Side-chain substitutions in a minibinder against a cyanobacterial rhodanese domain-containing protein

The site on this rhodanese domain-containing protein from Cyanophyceae poses a problem of mixed chemistry: acidic and basic side chains lie among nonpolar patches and exposed loop backbone, and a binder must accommodate them all. The starting design is a helical minibinder of 94 residues. All structures are computed rather than measured, and each effect comes from comparing predicted interfaces.

Target sequence: MTNNLFSSISHHQPSIEAESDVHVIKSRLEWGEPAFTILDVRDRSIYNEGHIMGAMSMPIDGLADRAGSSLDHKRDIYVYGMNEEQTTQAAQTLRSAGFFNVSKIKGGFGAWKAIGGATEGIIEALTLPGADDYNVVSRIQNHLEHQQK

Starting binder sequence: DEELREFFRAEIRLIEYRFRVRSKRLEKLMKKKGASREIRRRFMTALRQLFRREMAKNLGKLKNRKEFDAFSRKLWGGLRKFIEEVLEALDEAD

The two are predicted to dock like this:
Amino acid sequence: MTNNLFSSISHHQPSIEAESDVHVIKSRLEWGEPAFTILDVRDRSIYNEGHIMGAMSMPIDGLADRAGSSLDHKRDIYVYGMNEEQTTQAAQTLRSAGFFNVSKIKGGFGAWKAIGGATEGIIEALTLPGADDYNVVSRIQNHLEHQQK
Amino acid sequence: DEELREFFRAEIRLIEYRFRVRSKRLEKLMKKKGASREIRRRFMTALRQLFRREMAKNLGKLKNRKEFDAFSRKLWGGLRKFIEEVLEALDEAD
């Protein structure tokens, strides 16, 4: 299928900025187009304590190889680290590895929390395709049952 | 592959979250259009069943990131179309 051709003809998916305010990311996460990834390049243990909703843990050591093996180079990527320096290093590493659409999350996890952005942590949702289909359906059903009352 | 499992986990969490947020918005719009509590309940139940069926039908079949992205786009396109049809039907039922 020719999605790239249609994007070229229709002119314009806005390219993501090199650096994004957390309100932009919150809006996209809730209402925007899918097929973007948030990368948390902090240590796994810090990620486990708390991270941006839906973020993938991809610590900065070996980042280029791991991202290259799991993400398309044209995917929109929003990245944050422990601080501005680590975030900038991560973005540069991804761009040097050929990722076209990399944006730093300005202010990182702290700024995200300050605006009330949705977070995950401690809870590890081990949902694997095929093996965990019933778990996903069960969680959705539980959520829907609480709303139907 | 560990990285692929992390990708699927993250994407499924995003889909669940986005569905929750968008469902709440639909119910608010239906209420603003004057839909009764019973009518809202029926449409929200149908939307949840549609979402549940699409997730269960497709998640076990996705083998890679590209297939997941295609599913995600199709899922949201179909849900948007359903929502638009519901809102149009409410406008016609004045």

Substitutions are always in the binder. Each candidate is built on, and compared with, the running best, which is initially the starting design.

1. Should the binder carry Arg5→Phe, its predicted affinity holds roughly steady. Neither side chain at this first-helix position makes a lasting target contact, so the ring appears to have nothing to act on, although the pose shifts. The starting design remains the running best.

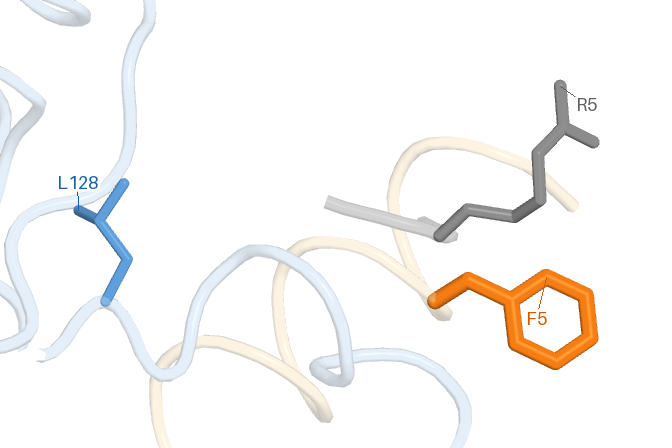
Arg5→Phe near target Leu128, with the old side chain in gray, the new one in orange and target residues in blue. The close-ups each come from a single predicted structure, whose polar contacts are dashed; a bond that most other predictions lack is treated as absent in the text.

2. Val21→Arg, in the first helix, weakens predicted binding. Valine rests against target Glu30 and Trp31. Arginine forms a salt bridge with Glu30, but leaves Trp31 and brings its positive charge close to target Lys26. Repulsion and poorer nonpolar packing plausibly outweigh the new ion pair, and valine stays.

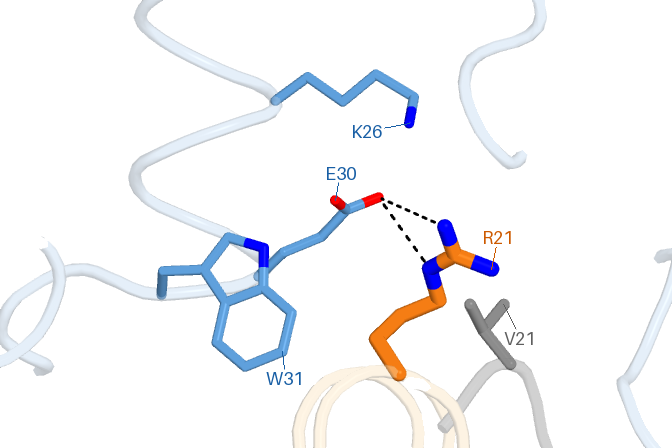
Val21→Arg with target Lys26, Glu30 and Trp31.

3. As for Arg20→Lys, the candidate is predicted to bind much like the running best. The first-helix arginine has no steady partner, whereas lysine lies against target Pro129. The charge is conserved and the added contact seems to be worth little, so the substitution is not kept.

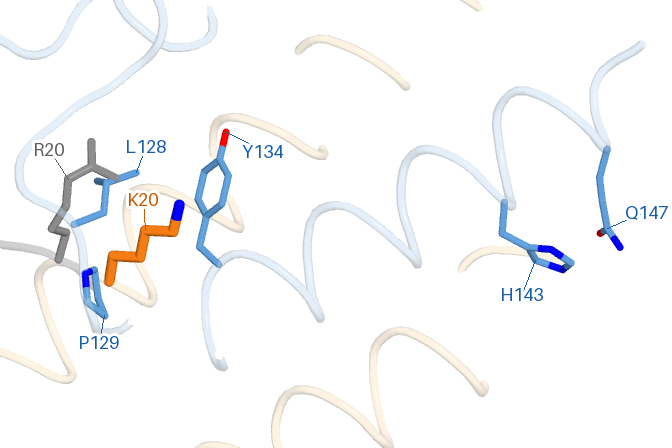
Arg20→Lys with target Leu128, Pro129, Tyr134, His143 and Gln147.

4. For Arg65→Glu, the expectation is far better binding. In the third helix, arginine hydrogen-bonds to the backbone of target Ser70 and packs against Ser70 and Leu71. Glutamate instead lies along Leu71, Asp72 and Arg75, with a hydrogen bond to the Asp72 backbone and a salt bridge to Arg75. Binder Leu14 also reaches target Phe36 in the shifted pose. Reversing the charge probably suits a loop that offers an arginine and a backbone donor. This candidate becomes the running best.

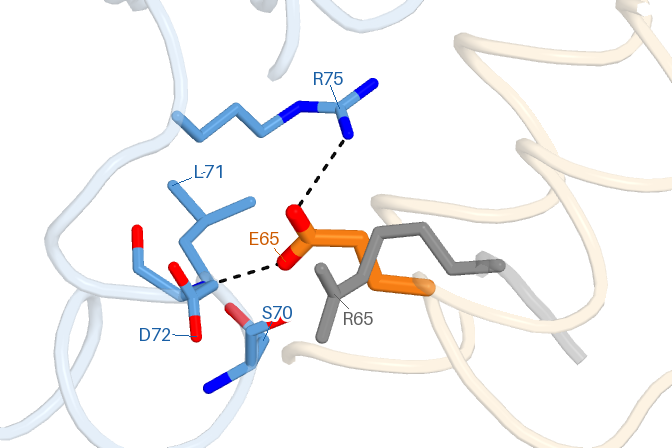
Arg65→Glu with target Ser70, Leu71, Asp72 and Arg75.

5. With Glu3→Gln, modelled binding is about unchanged. Near the start of the first helix, the neutral amide still touches target Arg66 but gives up the salt bridge. That ion pair therefore seems to contribute little, perhaps because water competes for it. Glu3 is retained.

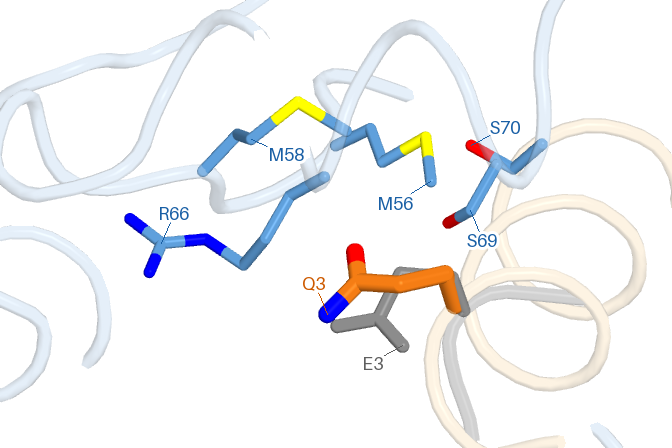
Glu3→Gln with target Met56, Met58, Arg66, Ser69 and Ser70, the old binder laid onto the new pose.

6. Should the binder carry both Tyr17→Gln and Ala56→Trp, its predicted affinity falls. First-helix Tyr17 packs against target Leu29, Glu30, Met53 and Ala118 and hydrogen-bonds to Glu30. Glutamine keeps the nonpolar neighbours and bonds to the Met53 backbone, but loses Glu30. Position 56, in the second helix, has no steady contact either way. Elsewhere, binder Val21 slips off target Trp31, while binder Arg18 gains target Pro34. Losing the aromatic ring is a plausible cause, but the substitutions are not tested separately. Neither is kept.

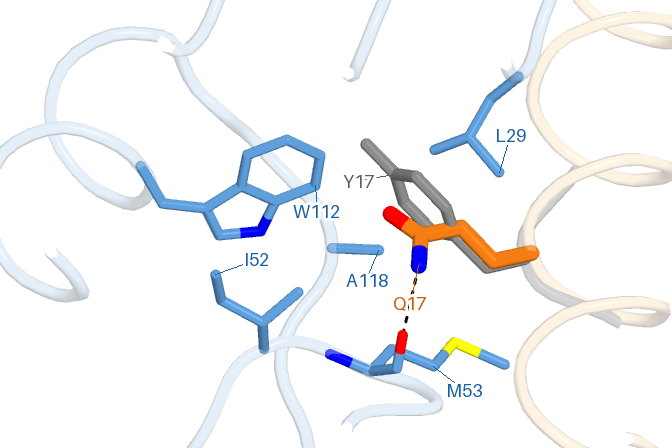
Tyr17→Gln with target Leu29, Ile52, Met53, Trp112 and Ala118, the old binder laid onto the new pose.

7. Ala46→Lys leaves predicted binding essentially as it is. This second-helix position engages the target with neither side chain, so the added charge presumably faces solvent. Alanine stays.

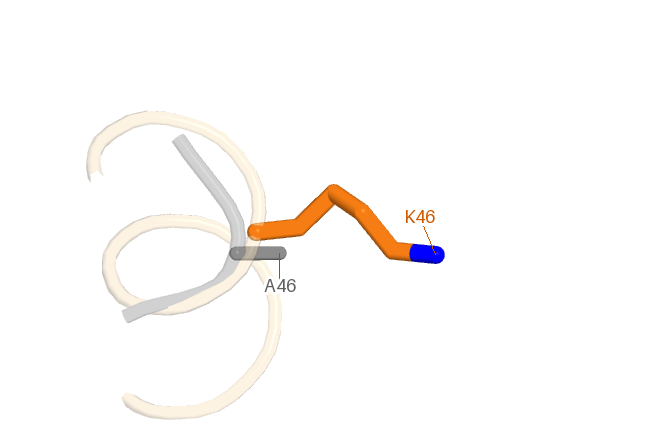
Ala46→Lys, with the old binder laid onto the new pose and no target residue close enough to draw.

8. As for Arg9→Leu together with Glu65→Asp, the candidate is predicted to bind more loosely. Position 9, in the first helix, has no steady contact before or after. Aspartate keeps the hydrogen bond to the target Asp72 backbone but loses the Arg75 salt bridge and the packing along that loop. New polar contacts elsewhere, including binder Lys66 with target Asp72, do not compensate. A carboxylate one methylene shorter may simply fall short of Arg75, although a contribution from Leu9 cannot be excluded. Both are discarded.

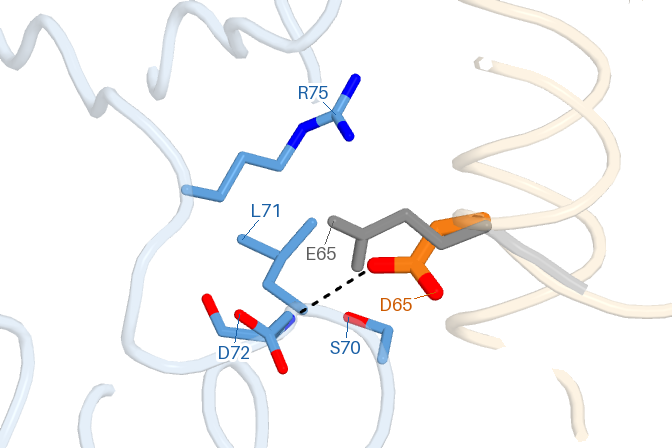
Glu65→Asp with target Ser70, Leu71, Asp72 and Arg75, the old binder laid onto the new pose.

9. For Gln49→Asn, the expectation is little or no change in binding. Shortening this second-helix amide neither makes nor breaks a steady contact, and the running best stands.

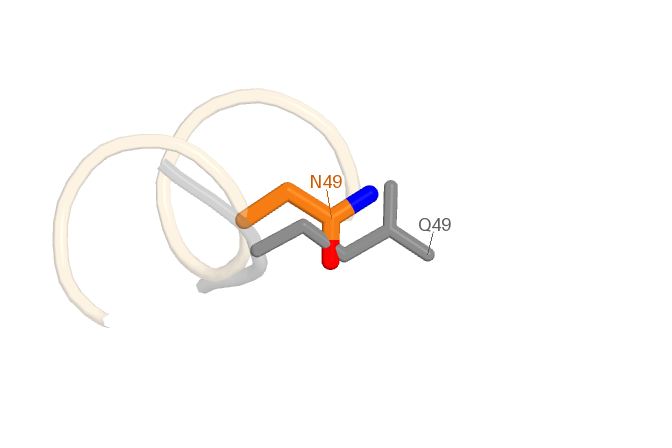
Gln49→Asn, with the old binder laid onto the new pose and no target residue within drawing range.

10. With Glu65→Lys, modelled binding weakens greatly. Lysine abandons target Leu71, Asp72 and Arg75 for packing and a backbone hydrogen bond at Ser70, much like the original arginine. Binder Glu6 also loses target Met56. A cation cannot pair with Arg75 and is probably repelled by it. Glu65 stays.

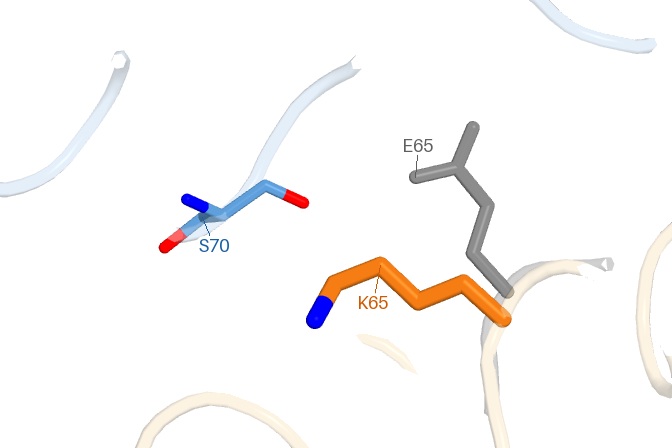
Glu65→Lys with target Ser70, the old binder laid onto the new pose.

11. Should the binder carry Val21→Gly, its predicted affinity falls steeply. Packing against target Glu30 and Trp31 dwindles to a graze of Glu30, and binder Arg73 loses its salt bridge to target Glu33. Glycine removes nonpolar surface and may also loosen the helix. It is not adopted.

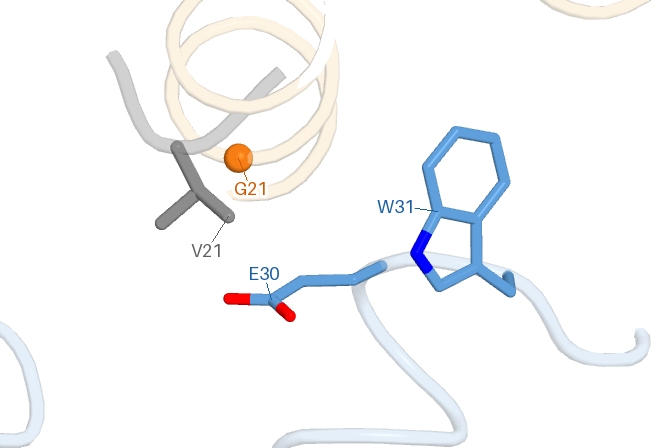
Val21→Gly with target Glu30 and Trp31.

12. Val21→Leu strengthens predicted binding. Leucine keeps target Glu30 and exchanges Trp31 for Leu29. As the pose adjusts, binder Tyr17 leaves Glu30, packs against target Trp112 and hydrogen-bonds to the Ala118 backbone, while binder Arg18 gains target Pro34. A longer, uncharged side chain seems to fit this patch better, and contact between position 21 and Trp31 appears dispensable. This candidate becomes the running best.

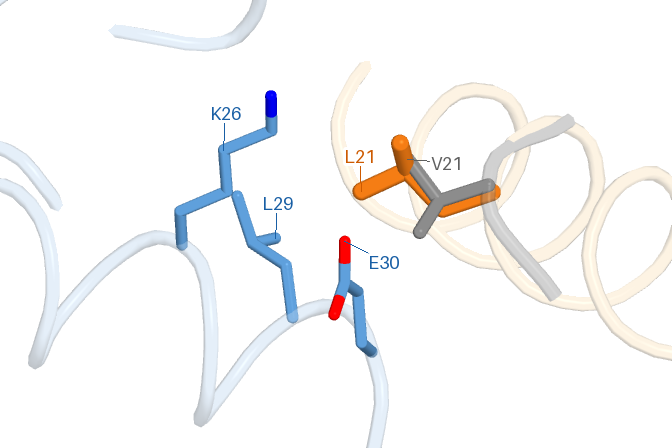
Val21→Leu with target Lys26, Leu29 and Glu30, the old binder laid onto the new pose.

13. As for Glu65→Leu, the candidate is predicted to bind far more loosely. Leucine only brushes target Ser70, and can replace neither the Asp72 backbone hydrogen bond nor the Arg75 salt bridge. Binder Glu3 regains a salt bridge with target Arg66, without rescuing the result. Merely avoiding a positive charge at position 65 thus seems insufficient, and glutamate is retained.

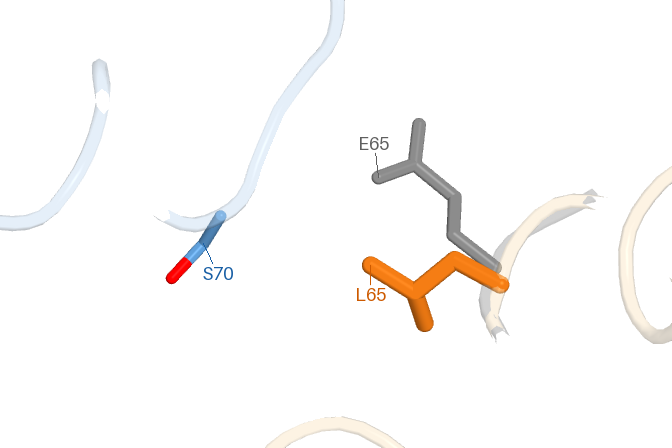
Glu65→Leu with target Ser70, the old binder laid onto the new pose.

14. For Tyr17→Arg combined with Arg22→Lys, the expectation is far worse binding. The candidate cannot be placed reliably on the target, so its contacts are unknown. In the running best, Tyr17 sits among target Leu29, Met53, Trp112 and Ala118, and first-helix Arg22 hydrogen-bonds to the backbone of target Leu29, Glu30 and Gly32. A charge may be unwelcome in the nonpolar patch, and lysine may not reproduce the spread of donors in a guanidinium group. Either could be responsible, and neither is kept.

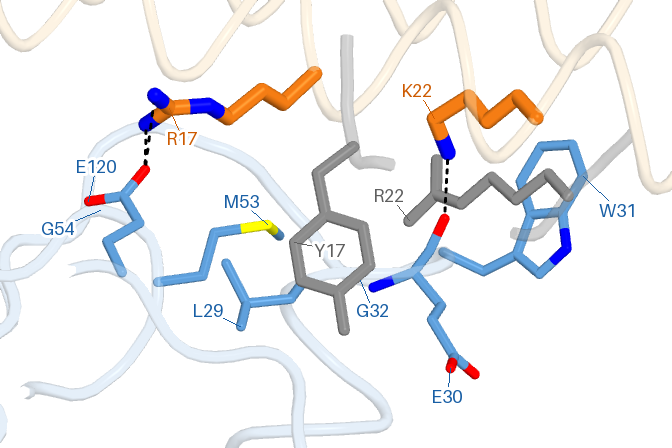
Tyr17→Arg and Arg22→Lys with target Leu29, Glu30, Trp31, Gly32, Met53, Gly54 and Glu120.

15. With Glu3→Asp and Gly78→Glu, modelled binding improves. Glu3 only touches target Arg66 in the running best, whereas aspartate also forms a salt bridge. Position 78 has no steady contact before or after, though replacing glycine may stiffen the third helix. In the shifted pose, binder Arg9 meets target Ala125 and Thr127 and hydrogen-bonds to the Ala125 backbone. Neither substitution can be credited alone, especially as losing the Arg66 bridge makes little difference in candidate 5. Both are carried forward.

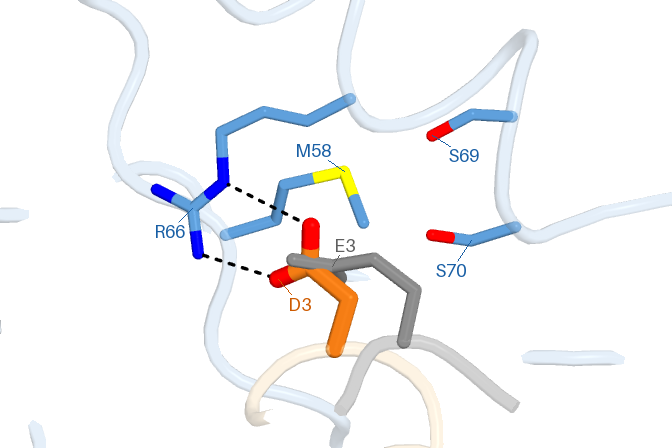
Glu3→Asp with target Met58, Arg66, Ser69 and Ser70.

The overall best is candidate 15, which carries Glu3→Asp, Val21→Leu, Arg65→Glu and Gly78→Glu. Its interface is modelled with confidence, and it is predicted to bind far better than the starting design.

Final binder sequence: DEDLREFFRAEIRLIEYRFRLRSKRLEKLMKKKGASREIRRRFMTALRQLFRREMAKNLGKLKNEKEFDAFSRKLWGELRKFIEEVLEALDEAD

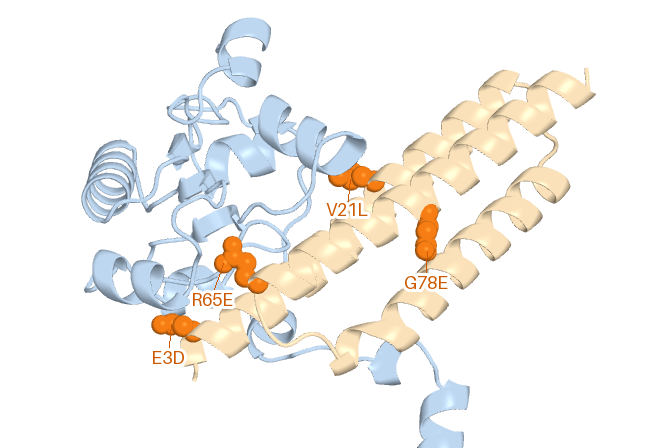
The whole final complex, with the target in pale blue, the binder in pale orange and side chains that differ from the start as orange spheres.

The predictions favor, most clearly, glutamate at binder position 65, an acid long enough to reach both target Arg75 and the Asp72 backbone. At position 21 they favor leucine, which supplies nonpolar bulk against target Leu29 and Glu30. They also favor keeping Tyr17 in the patch around target Met53 and Trp112, and Arg22 against the backbone from target Leu29 to Gly32, although this evidence comes only from paired substitutions, as does that for Asp3 and Glu78.

Positions left untested also carry the modelled interface. Binder Glu11 and Asp69 pair with target Arg75, binder Phe7 rests on target Met56 and Leu71, and the second helix packs against target Tyr134.

The predictions disfavor basic or nonpolar residues at 65, and probably the shorter aspartate, along with arginine or glycine at 21. The substitutions tried at 5, 20, 46 and 49 offer little. A new salt bridge alone does not guarantee a predicted gain: what appears to count is a side chain whose charge and length suit all of its neighbours on the target.